The target is a glyoxalase from the bacterium Micromonospora. Its binding site spans two helices, together with neighbouring strands and loops.

Target sequence: MQSVYPVLRYPDVRAAVDFLCSAFGLTVREVHELPDGTVVHVELAFAGDLVMLGPGPAPRSRPADDDYGVYLAIEDVDAHHERARAAGAEIVRAPFDTDYGSRDYVARDLIGLVWSFGTYRP

The binder is a nanobody, numbered sequentially along its chain, and it starts as: EVQLVESGGGVVQPGGSLRLSCAASGFTFSNFEMSWVRQAPGKGPEWVSSITAFTGKTLYADSVKGRFTISRDNSKNTLYLQMNSLRPEDTALYYCARDSDNGNRLESFYSSQGTLVTVSS

Here is the predicted structure of the unmutated complex.
């Protein structure tokens, strides 16, 4: 099945889970907490694939608008974009058509990390 | 098995209030964003409101802002919708929904018929 997993770090993992699920449509698969309620590992699912989250320091500087590492292949780009905007994502590029037949948009998450979304599937 | 059971619907006059409940079982309720979706006669489903799993942030469709309040009680695995200042256009079957992994609130799991709200003068 999946053998490569994005691993993302956030200062506030709980807030990140809420944001990614609400804005980008991921869903919780697994949450690991210490007894005091500290979240140390989360697995979020999207279309059967997993992204892993854990605690980590805030970014020292804002990534460039075209600097991103996670791409989600989706069907209805315009609807997905509207959900992300309504949930508070910063839209870097509104939906546009690429010259290779994909409809894409680009947004930042709660700490400014860049995510891409499009209809192209490798 | 994931189950969601809605209740609290009924017939009310315009301007009235109702409180809907959704009892959840078969999953770790506190880990999931939850939503209310409604479907009016002869129309497609319409997203109404959502509440996030951990921080409790709420989101509302423009048509219900200021009138409806979504809430959850994780200790009772229950989602609520307080509906105030009801209008005839709020007449619909109301369903609760758990988020799906395809990002579409309107295709989230439904386990029952919903609960009917009728607002008539």
């Amino acid at each position: 099945m999946q053998s490569v997993y994005p691993v993302l770090r956030y200062p506030d993992v709980r807030a990140a889970v809420d944001f990614l699920c609400s804005a980008f449509g991921l869903t919780v698969r697994e949450v690991h907490e210490l007894p005091d309620g500290t979240v140390v590992h989360v697995e979020l699912a999207f279309a059967g694939d997993l992204v892993m989250l854990g605690p980590g320091p805030a970014p020292r500087s804002r990534p460039a608008d075209d600097d991103y590492g996670v791409y989600l292949a989706i069907e209805d780009v315009d609807a997905h974009h509207e959900r992300a905007r309504a949930a508070g994502a910063e839209i870097v590029r509104a939906p546009f058509d690429t010259d290779y037949g994909s409809r894409d948009y680009v947004a930042r998450d709660l700490i400014g990390l860049v995510w891409s979304f499009g209809t192209y599937r490798p | 098995e994931v189950q969601l059971v809605e209740s609290g619907g009924g017939v009310v006059q315009p301007g009235g209030s109702l409180r809907l409940s959704c009892a959840a079982s078969g999953f770790t309720f506190s880990n999931f964003e939850m939503s209310w979706v409604r479907q009016a006669p002869g129309k497609g489903p319409e997203w109404v409101s959502s509440i996030t799993a951990f921080t409790g942030k709420t989101l509302y469709a423009d048509s219900v802002k200021g009138r409806f309040t979504i809430s959850r009680d994780n200790s009772k695995n229950t989602l609520y919708l307080q509906m105030n200042s009801l209008r005839p256009e709020d007449t619909a079957l109301y369903y609760c929904a758990r988020d799906s992994d395809n990002g579409n609130r309107l295709e989230s799991f439904y386990s029952s018929q919903g609960t009917l709200v009728t607002v008539s003068s």

At the outset, the nanobody's second binding loop, CDR2, gathers around target D18 on one helix. CDR1 reaches target S22 and V28, while CDR3 stretches from target R83 on the other helix to the loop at A47 and G48. Every structure and outcome here comes from computer models of the complex, with nothing measured. Each candidate is built on the best design so far, the current lead, and compared with it.

## Candidate 1: F32Y+E33K

Both replacements fall in CDR1. Binder F32 only grazes target T27 and V28, while binder E33 rests against target S22 and hydrogen bonds to its side chain and backbone.

With F32Y+E33K in place, predicted binding falls sharply, and no reliable arrangement of the complex emerges. Reversing the charge at position 33 may disrupt the contact with S22, but the tyrosine could share the blame.

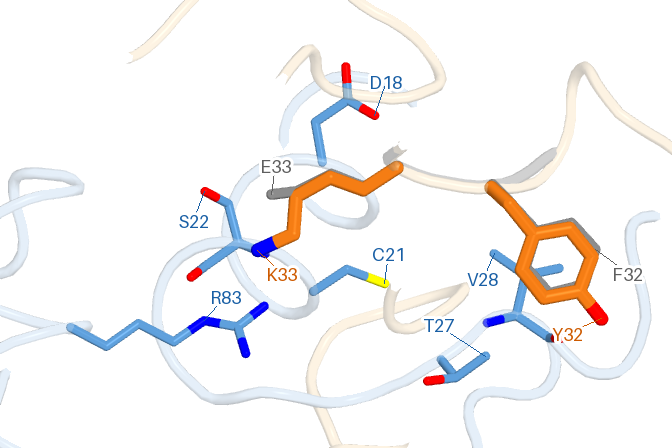
F32Y+E33K laid onto the earlier pose, with old side chains in gray, new ones in orange and target residues, including S22, T27 and V28, in blue. Each close-up shows one of several predicted models, with close polar atoms joined by dashes; some don't hold up in repeat predictions, and the text doesn't count them.

## Candidate 2: R105L

In CDR3, binder R105 hydrogen bonds to the backbone of target S22 and lies against target R83, bringing two positive charges together.

Under the R105L variant, interaction with the target is predicted to be disfavoured, and the binder's placement becomes uncertain. Leucine removes the charge repulsion, but losing a polar, hydrogen-bonding side chain may cost more than that saves.

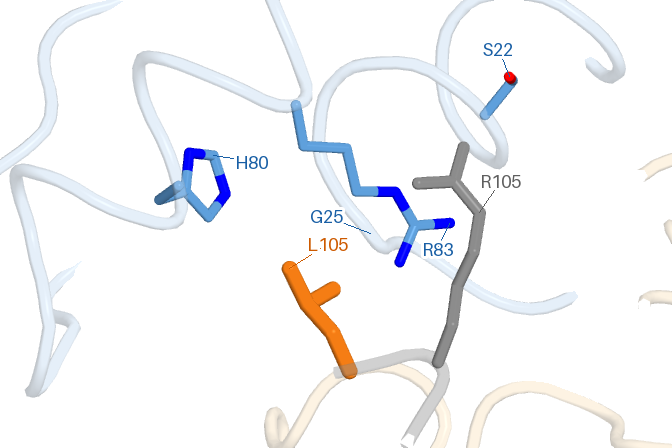
R105L beside target S22, G25, H80 and R83.

## Candidate 3: D101Y

Binder D101, also in CDR3, nestles against target T27, A45 and F46 and hydrogen bonds to the backbone of A47 and G48.

Following D101Y, the modelled complex shows severely impaired binding, with no dependable pose. A small carboxylate is well suited to accepting hydrogen bonds from a loop's backbone, and a bulky tyrosine probably cannot do the same job in that space.

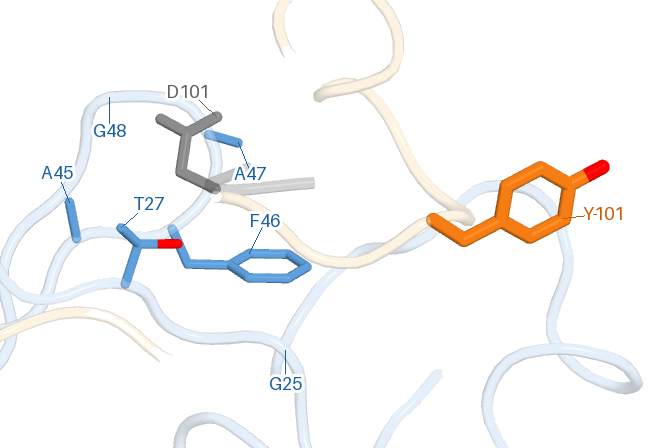
D101Y laid onto the earlier pose, near target T27 and A45 through G48.

## Candidate 4: F54L+D101E

In CDR2, binder F54 covers target R14, V17 and D18, and its backbone hydrogen bonds to D18. Its replacement comes with a longer acid in place of binder D101, beside target A47 and G48.

The F54L+D101E variant is one to drop, as it is expected to bind far worse. The model cannot place it with confidence. Leucine may cover the helix less well, glutamate may overshoot the loop, or both.

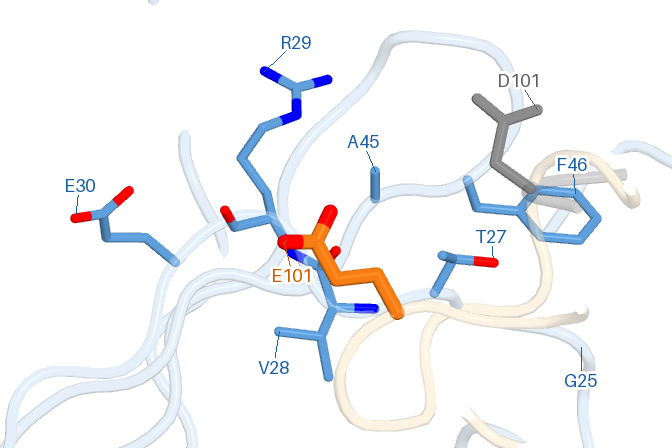
D101E laid onto the earlier pose, near target T27, V28, A45 and F46.

## Candidate 5: T52R

Binder T52 sits against target D18 and hydrogen bonds to it, as part of the CDR2 cluster around that acid.

With T52R in place, computed binding drops steeply, and no convincing pose remains. Arginine next to aspartate sounds attractive, but the long side chain probably crowds a spot where threonine's hydroxyl already reaches its partner.

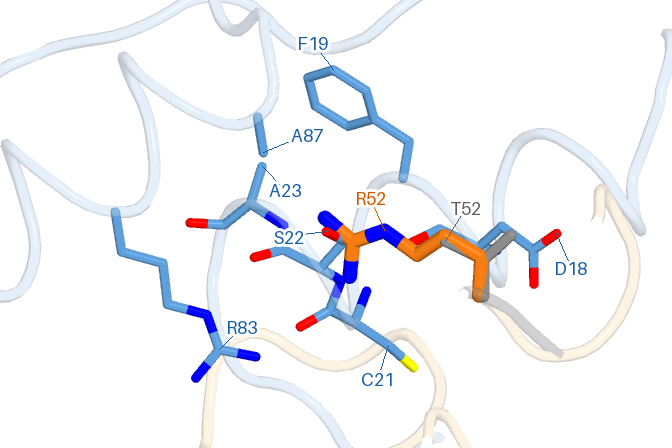
T52R laid onto the earlier pose, among target D18, F19, S22 and R83.

## Candidate 6: E33Q+R105E

Binder E33 and R105 both hydrogen bond to target S22, and R105 also sits near the like charge of target R83. These replacements neutralise position 33 and reverse the charge at 105.

Under E33Q+R105E, the predicted interaction is essentially unaffected, so the starting design remains the current lead. Binder E105 forms a salt bridge with R83, and Q33 keeps the bond to the S22 backbone but loses the one to its side chain. Binder D101 also loses its contact with target F46 and some hydrogen bonding to A47 and G48. Gains and losses plausibly cancel.

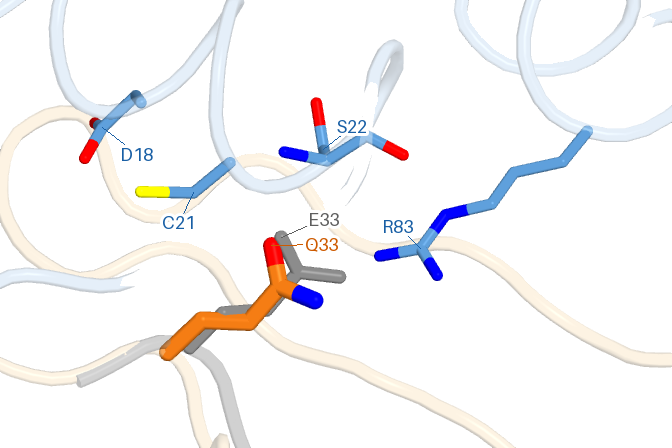
E33Q beside target D18, C21, S22 and R83.

## Candidate 7: E33P

Here binder E33, with its hydrogen bonds to target S22, is replaced on its own.

Following E33P, the complex shows greatly weakened predicted binding and has no trustworthy pose. Proline restricts the backbone and removes its amide hydrogen, so it may distort the end of CDR1.

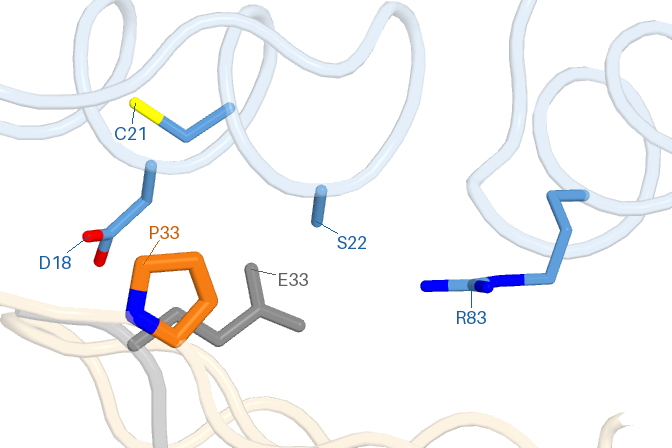
E33P with target D18, C21, S22 and R83.

## Candidate 8: N31Y

Binder N31 is a small polar residue in CDR1 that leans on V28, in a target strand.

The N31Y variant is a keeper, predicted to bind far better, and it becomes the current lead. Binder Y31 lies against target V31 and E33 and hydrogen bonds to that glutamate, while binder F32 settles onto target V28. The ring seems to reach strand surface that asparagine cannot, outweighing the loss of a salt bridge between binder D99 and target R83.

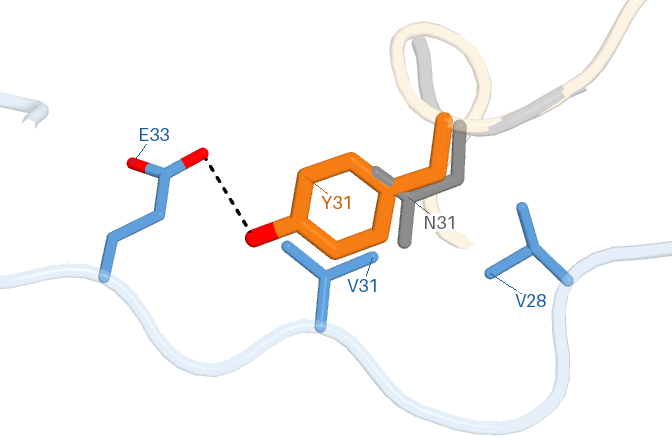
N31Y beside target V28, V31 and E33.

## Candidate 9: A53P

In CDR2, binder A53 hydrogen bonds to target D18 through its backbone.

With A53P in place, modelled binding falls far below that of the current lead, and the pose is unresolved. Proline has no backbone hydrogen to donate, so it probably breaks this bond and may bend the loop as well.

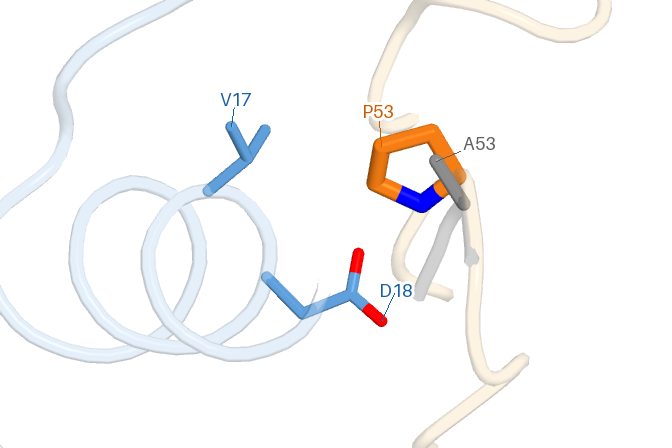
A53P next to target V17 and D18.

## Candidate 10: F54S

The ring of binder F54 lies across target R14, V17 and D18. Serine puts a small hydroxyl side chain in its place.

Under the F54S variant, interaction is expected to be strongly disfavoured, and the model finds no clear placement. Serine could still make the backbone bond to D18, which suggests that the ring's coverage of the helix matters in its own right.

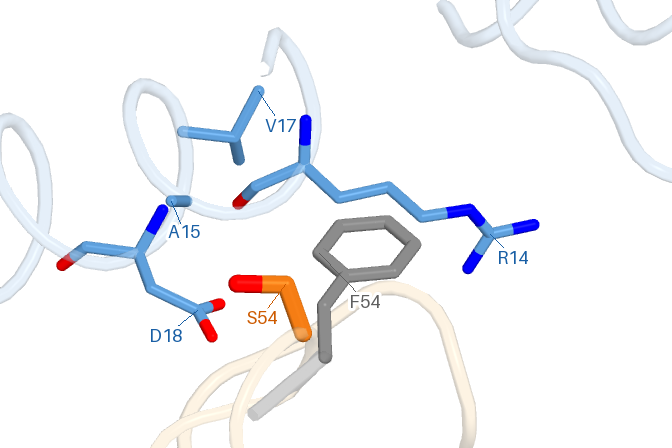
F54S laid onto the earlier pose, beside target R14, A15, V17 and D18.

## Candidate 11: F54D

Binder F54 now gives way to an acid, at a spot touching both positive R14 and negative D18 on the target.

Following F54D, the computed complex shows much poorer binding and no reliable geometry. Any attraction to R14 apparently fails to make up for the missing ring, and repulsion from D18 may add to the cost.

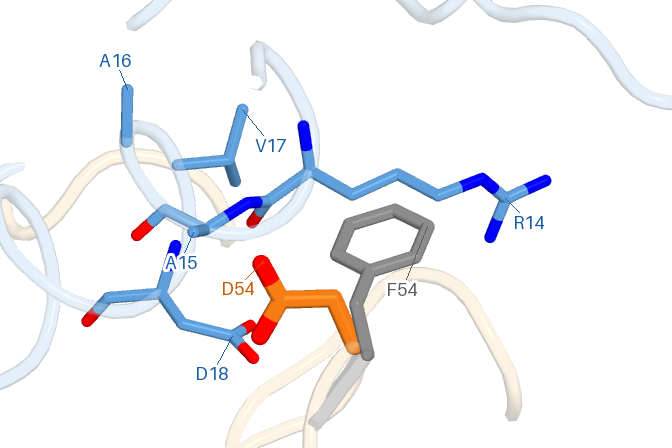
F54D laid onto the earlier pose, along target R14 through D18.

## Candidate 12: R105Y

This replacement puts an aromatic ring where binder R105 touches target R83 and hydrogen bonds to the backbone of target S22.

The R105Y variant is dropped, with weaker predicted binding. Tyrosine still rests on R83 but loses the bond to S22. As with leucine, removing the repulsion seems insufficient without a polar contact in return, such as the salt bridge glutamate makes.

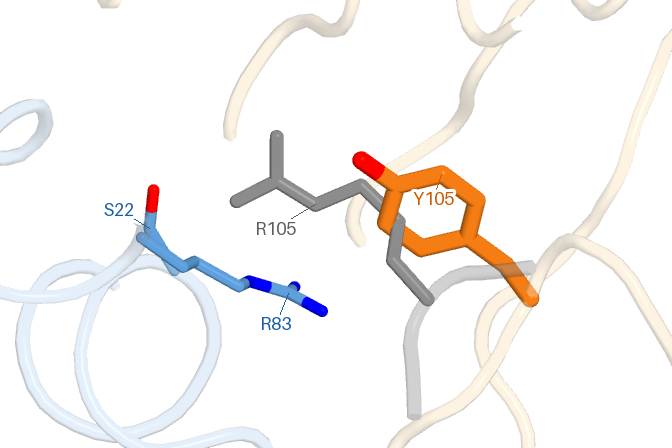
R105Y beside target S22 and R83.

## Candidate 13: Y31W+K57I

Binder Y31 contacts target V31 and E33, while binder K57 hydrogen bonds to the backbone of target A87.

With Y31W+K57I in place, predicted binding plunges, and the binder has no well-defined position. Tryptophan may fit the strand poorly, and isoleucine's side chain cannot supply lysine's hydrogen bond. The two effects cannot be separated here.

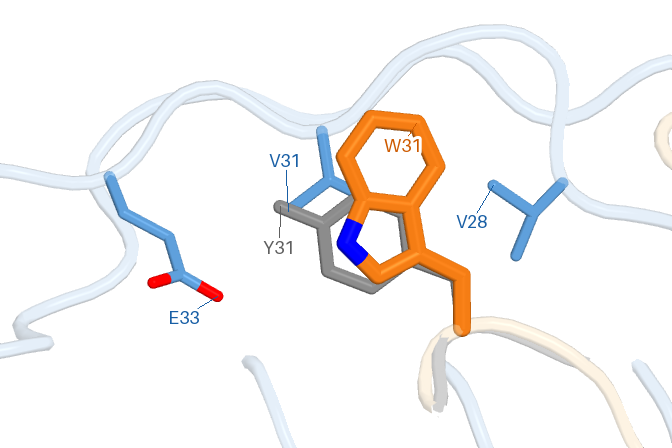
Y31W laid onto the earlier pose, near target V28, V31 and E33.

## Candidate 14: D99G+N104D

Both positions lie in CDR3. In the current lead, binder D99 only brushes target C21, L26 and T27, and binder N104 has no lasting contact with the target.

Under D99G+N104D, interaction is predicted to be favoured, and both replacements join N31Y in the current lead. Their own contacts explain little: G99 makes none consistently, and D104 just skims target H80 and R83. Elsewhere, binder S100 gains a hydrogen bond to R83, binder E107 meets target T27, and binder D101 leaves target A45. The loop may be rearranging, helped by glycine's flexibility, the new acid near R83, or both.

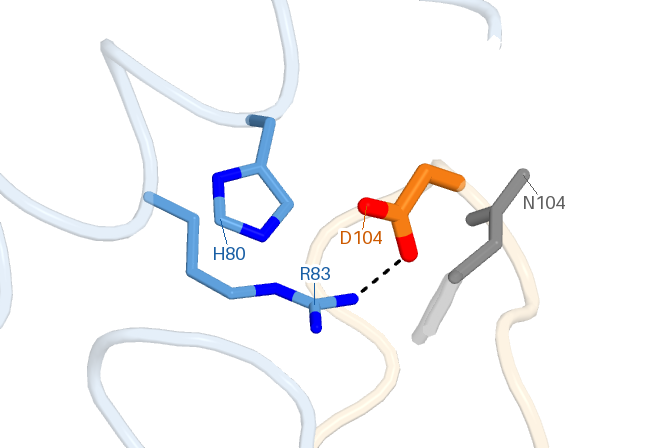
N104D near target H80 and R83.

## Candidate 15: E33L

In the current lead, binder E33 touches target S22 and hydrogen bonds to its backbone. Leucine is similar in size but nonpolar.

Following E33L, the modelled complex shows improved binding, and the replacement is carried forward. Binder L33 fits against target C21 and S22, and binder N102 gains a hydrogen bond to the backbone of target A23. Close packing without the cost of burying a charge may be worth more here than glutamate's hydrogen bond.

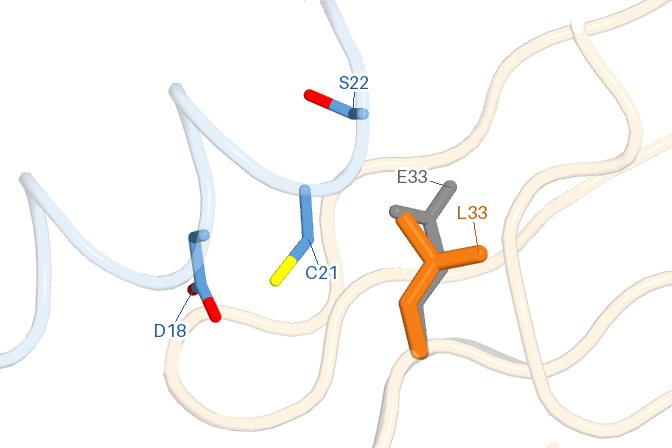
E33L beside target D18, C21 and S22.

## Candidate 16: N102V+E107W

Binder N102 bonds to the backbone of target A23 and rests on R83. Binder E107 now lies against target T27, A45 and F46, hydrogen bonding to the backbone of A47 and G48.

The N102V+E107W variant is set aside, since it is expected to bind worse. V102 makes no sustained contact, and W107 retains only T27. Losing the hydrogen bonds to the target's backbone is the likely cause, though each replacement's share is unknown.

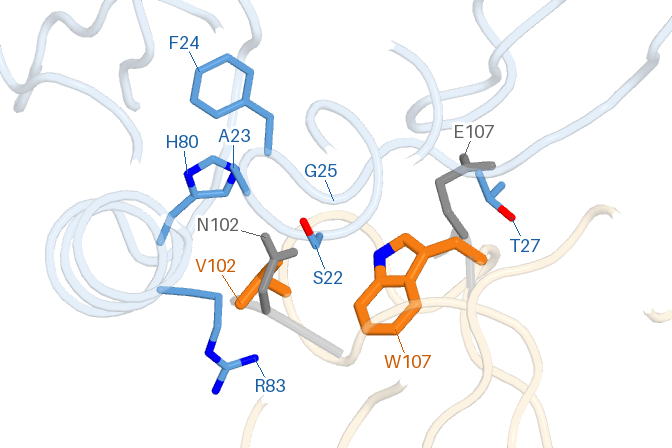
N102V+E107W among target S22, A23, T27 and R83.

## Candidate 17: Y31L+N102D

Binder Y31 spans target V31 and E33, while binder N102 links the backbone of target A23 with target R83.

With Y31L+N102D in place, computed binding falls heavily, and the current lead stands. Leucine keeps target V31 but loses target E33, and D102 only grazes target A79 and H80. New contacts from binder D104 to target E75 and binder R105 to target G25 do not compensate. Leucine's shorter reach and aspartate's lack of a side-chain hydrogen bond donor could both contribute.

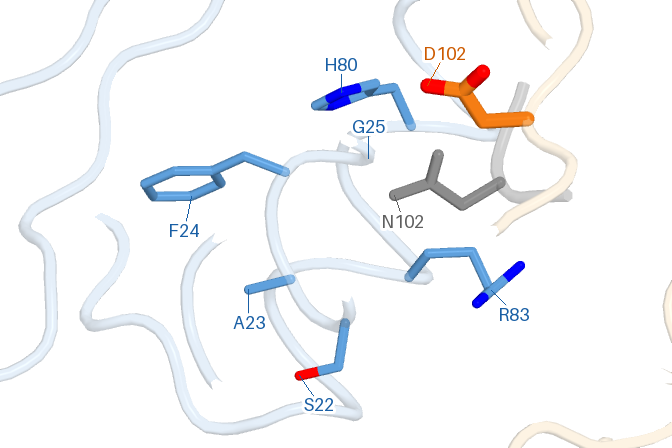
N102D near target A23, H80 and R83.

## What the target wants

The best design overall carries N31Y+E33L+D99G+N104D. It has a confidently modelled interface and is predicted to bind far better than the start.

Final sequence: EVQLVESGGGVVQPGGSLRLSCAASGFTFSYFLMSWVRQAPGKGPEWVSSITAFTGKTLYADSVKGRFTISRDNSKNTLYLQMNSLRPEDTALYYCARGSDNGDRLESFYSSQGTLVTVSS

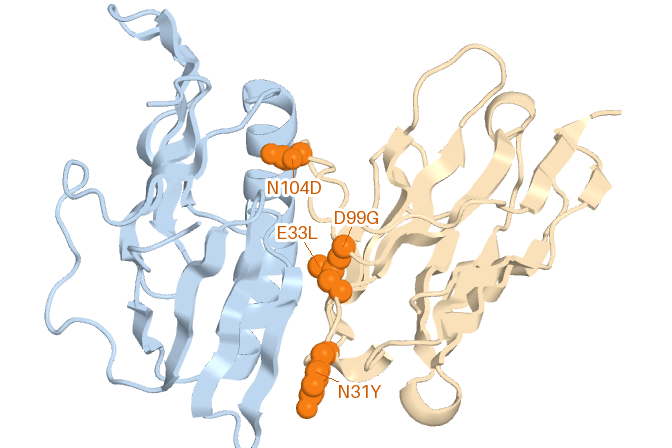
The whole final complex, with the target in pale blue, the binder in pale orange and side chains that differ from the start as orange spheres.

On the helix bearing target D18, the predictions favour leaving CDR2 intact. Binder T52, A53, F54 and T55 surround that acid with hydrogen bonds, while the F54 ring covers target R14 and V17. Nearby, binder K57 and L59 reach target A87.

In CDR1, they favour side chains that pack well: tyrosine at binder position 31 against target V31 and E33, and leucine at binder position 33 against target C21 and S22. Each improves predicted binding as a single replacement, with tyrosine giving the larger gain.

In CDR3, they favour mostly polar contacts. Binder S100 and D101 make backbone hydrogen bonds to target R83, and binder N102 bonds to the backbone of target A23. Binder E107 holds the target's A47 and G48 loop, where D101 begins. Binder G99 and D104, the latter ending up against target F46, are supported only as a pair.

The predictions argue against proline at binder positions 33 and 53, small polar residues at 54, arginine at 52, tyrosine at 101, and leucine or tyrosine at 105. They also give little support for adding a charge just because its opposite lies nearby: on this target, a side chain's size and fit appear to matter more.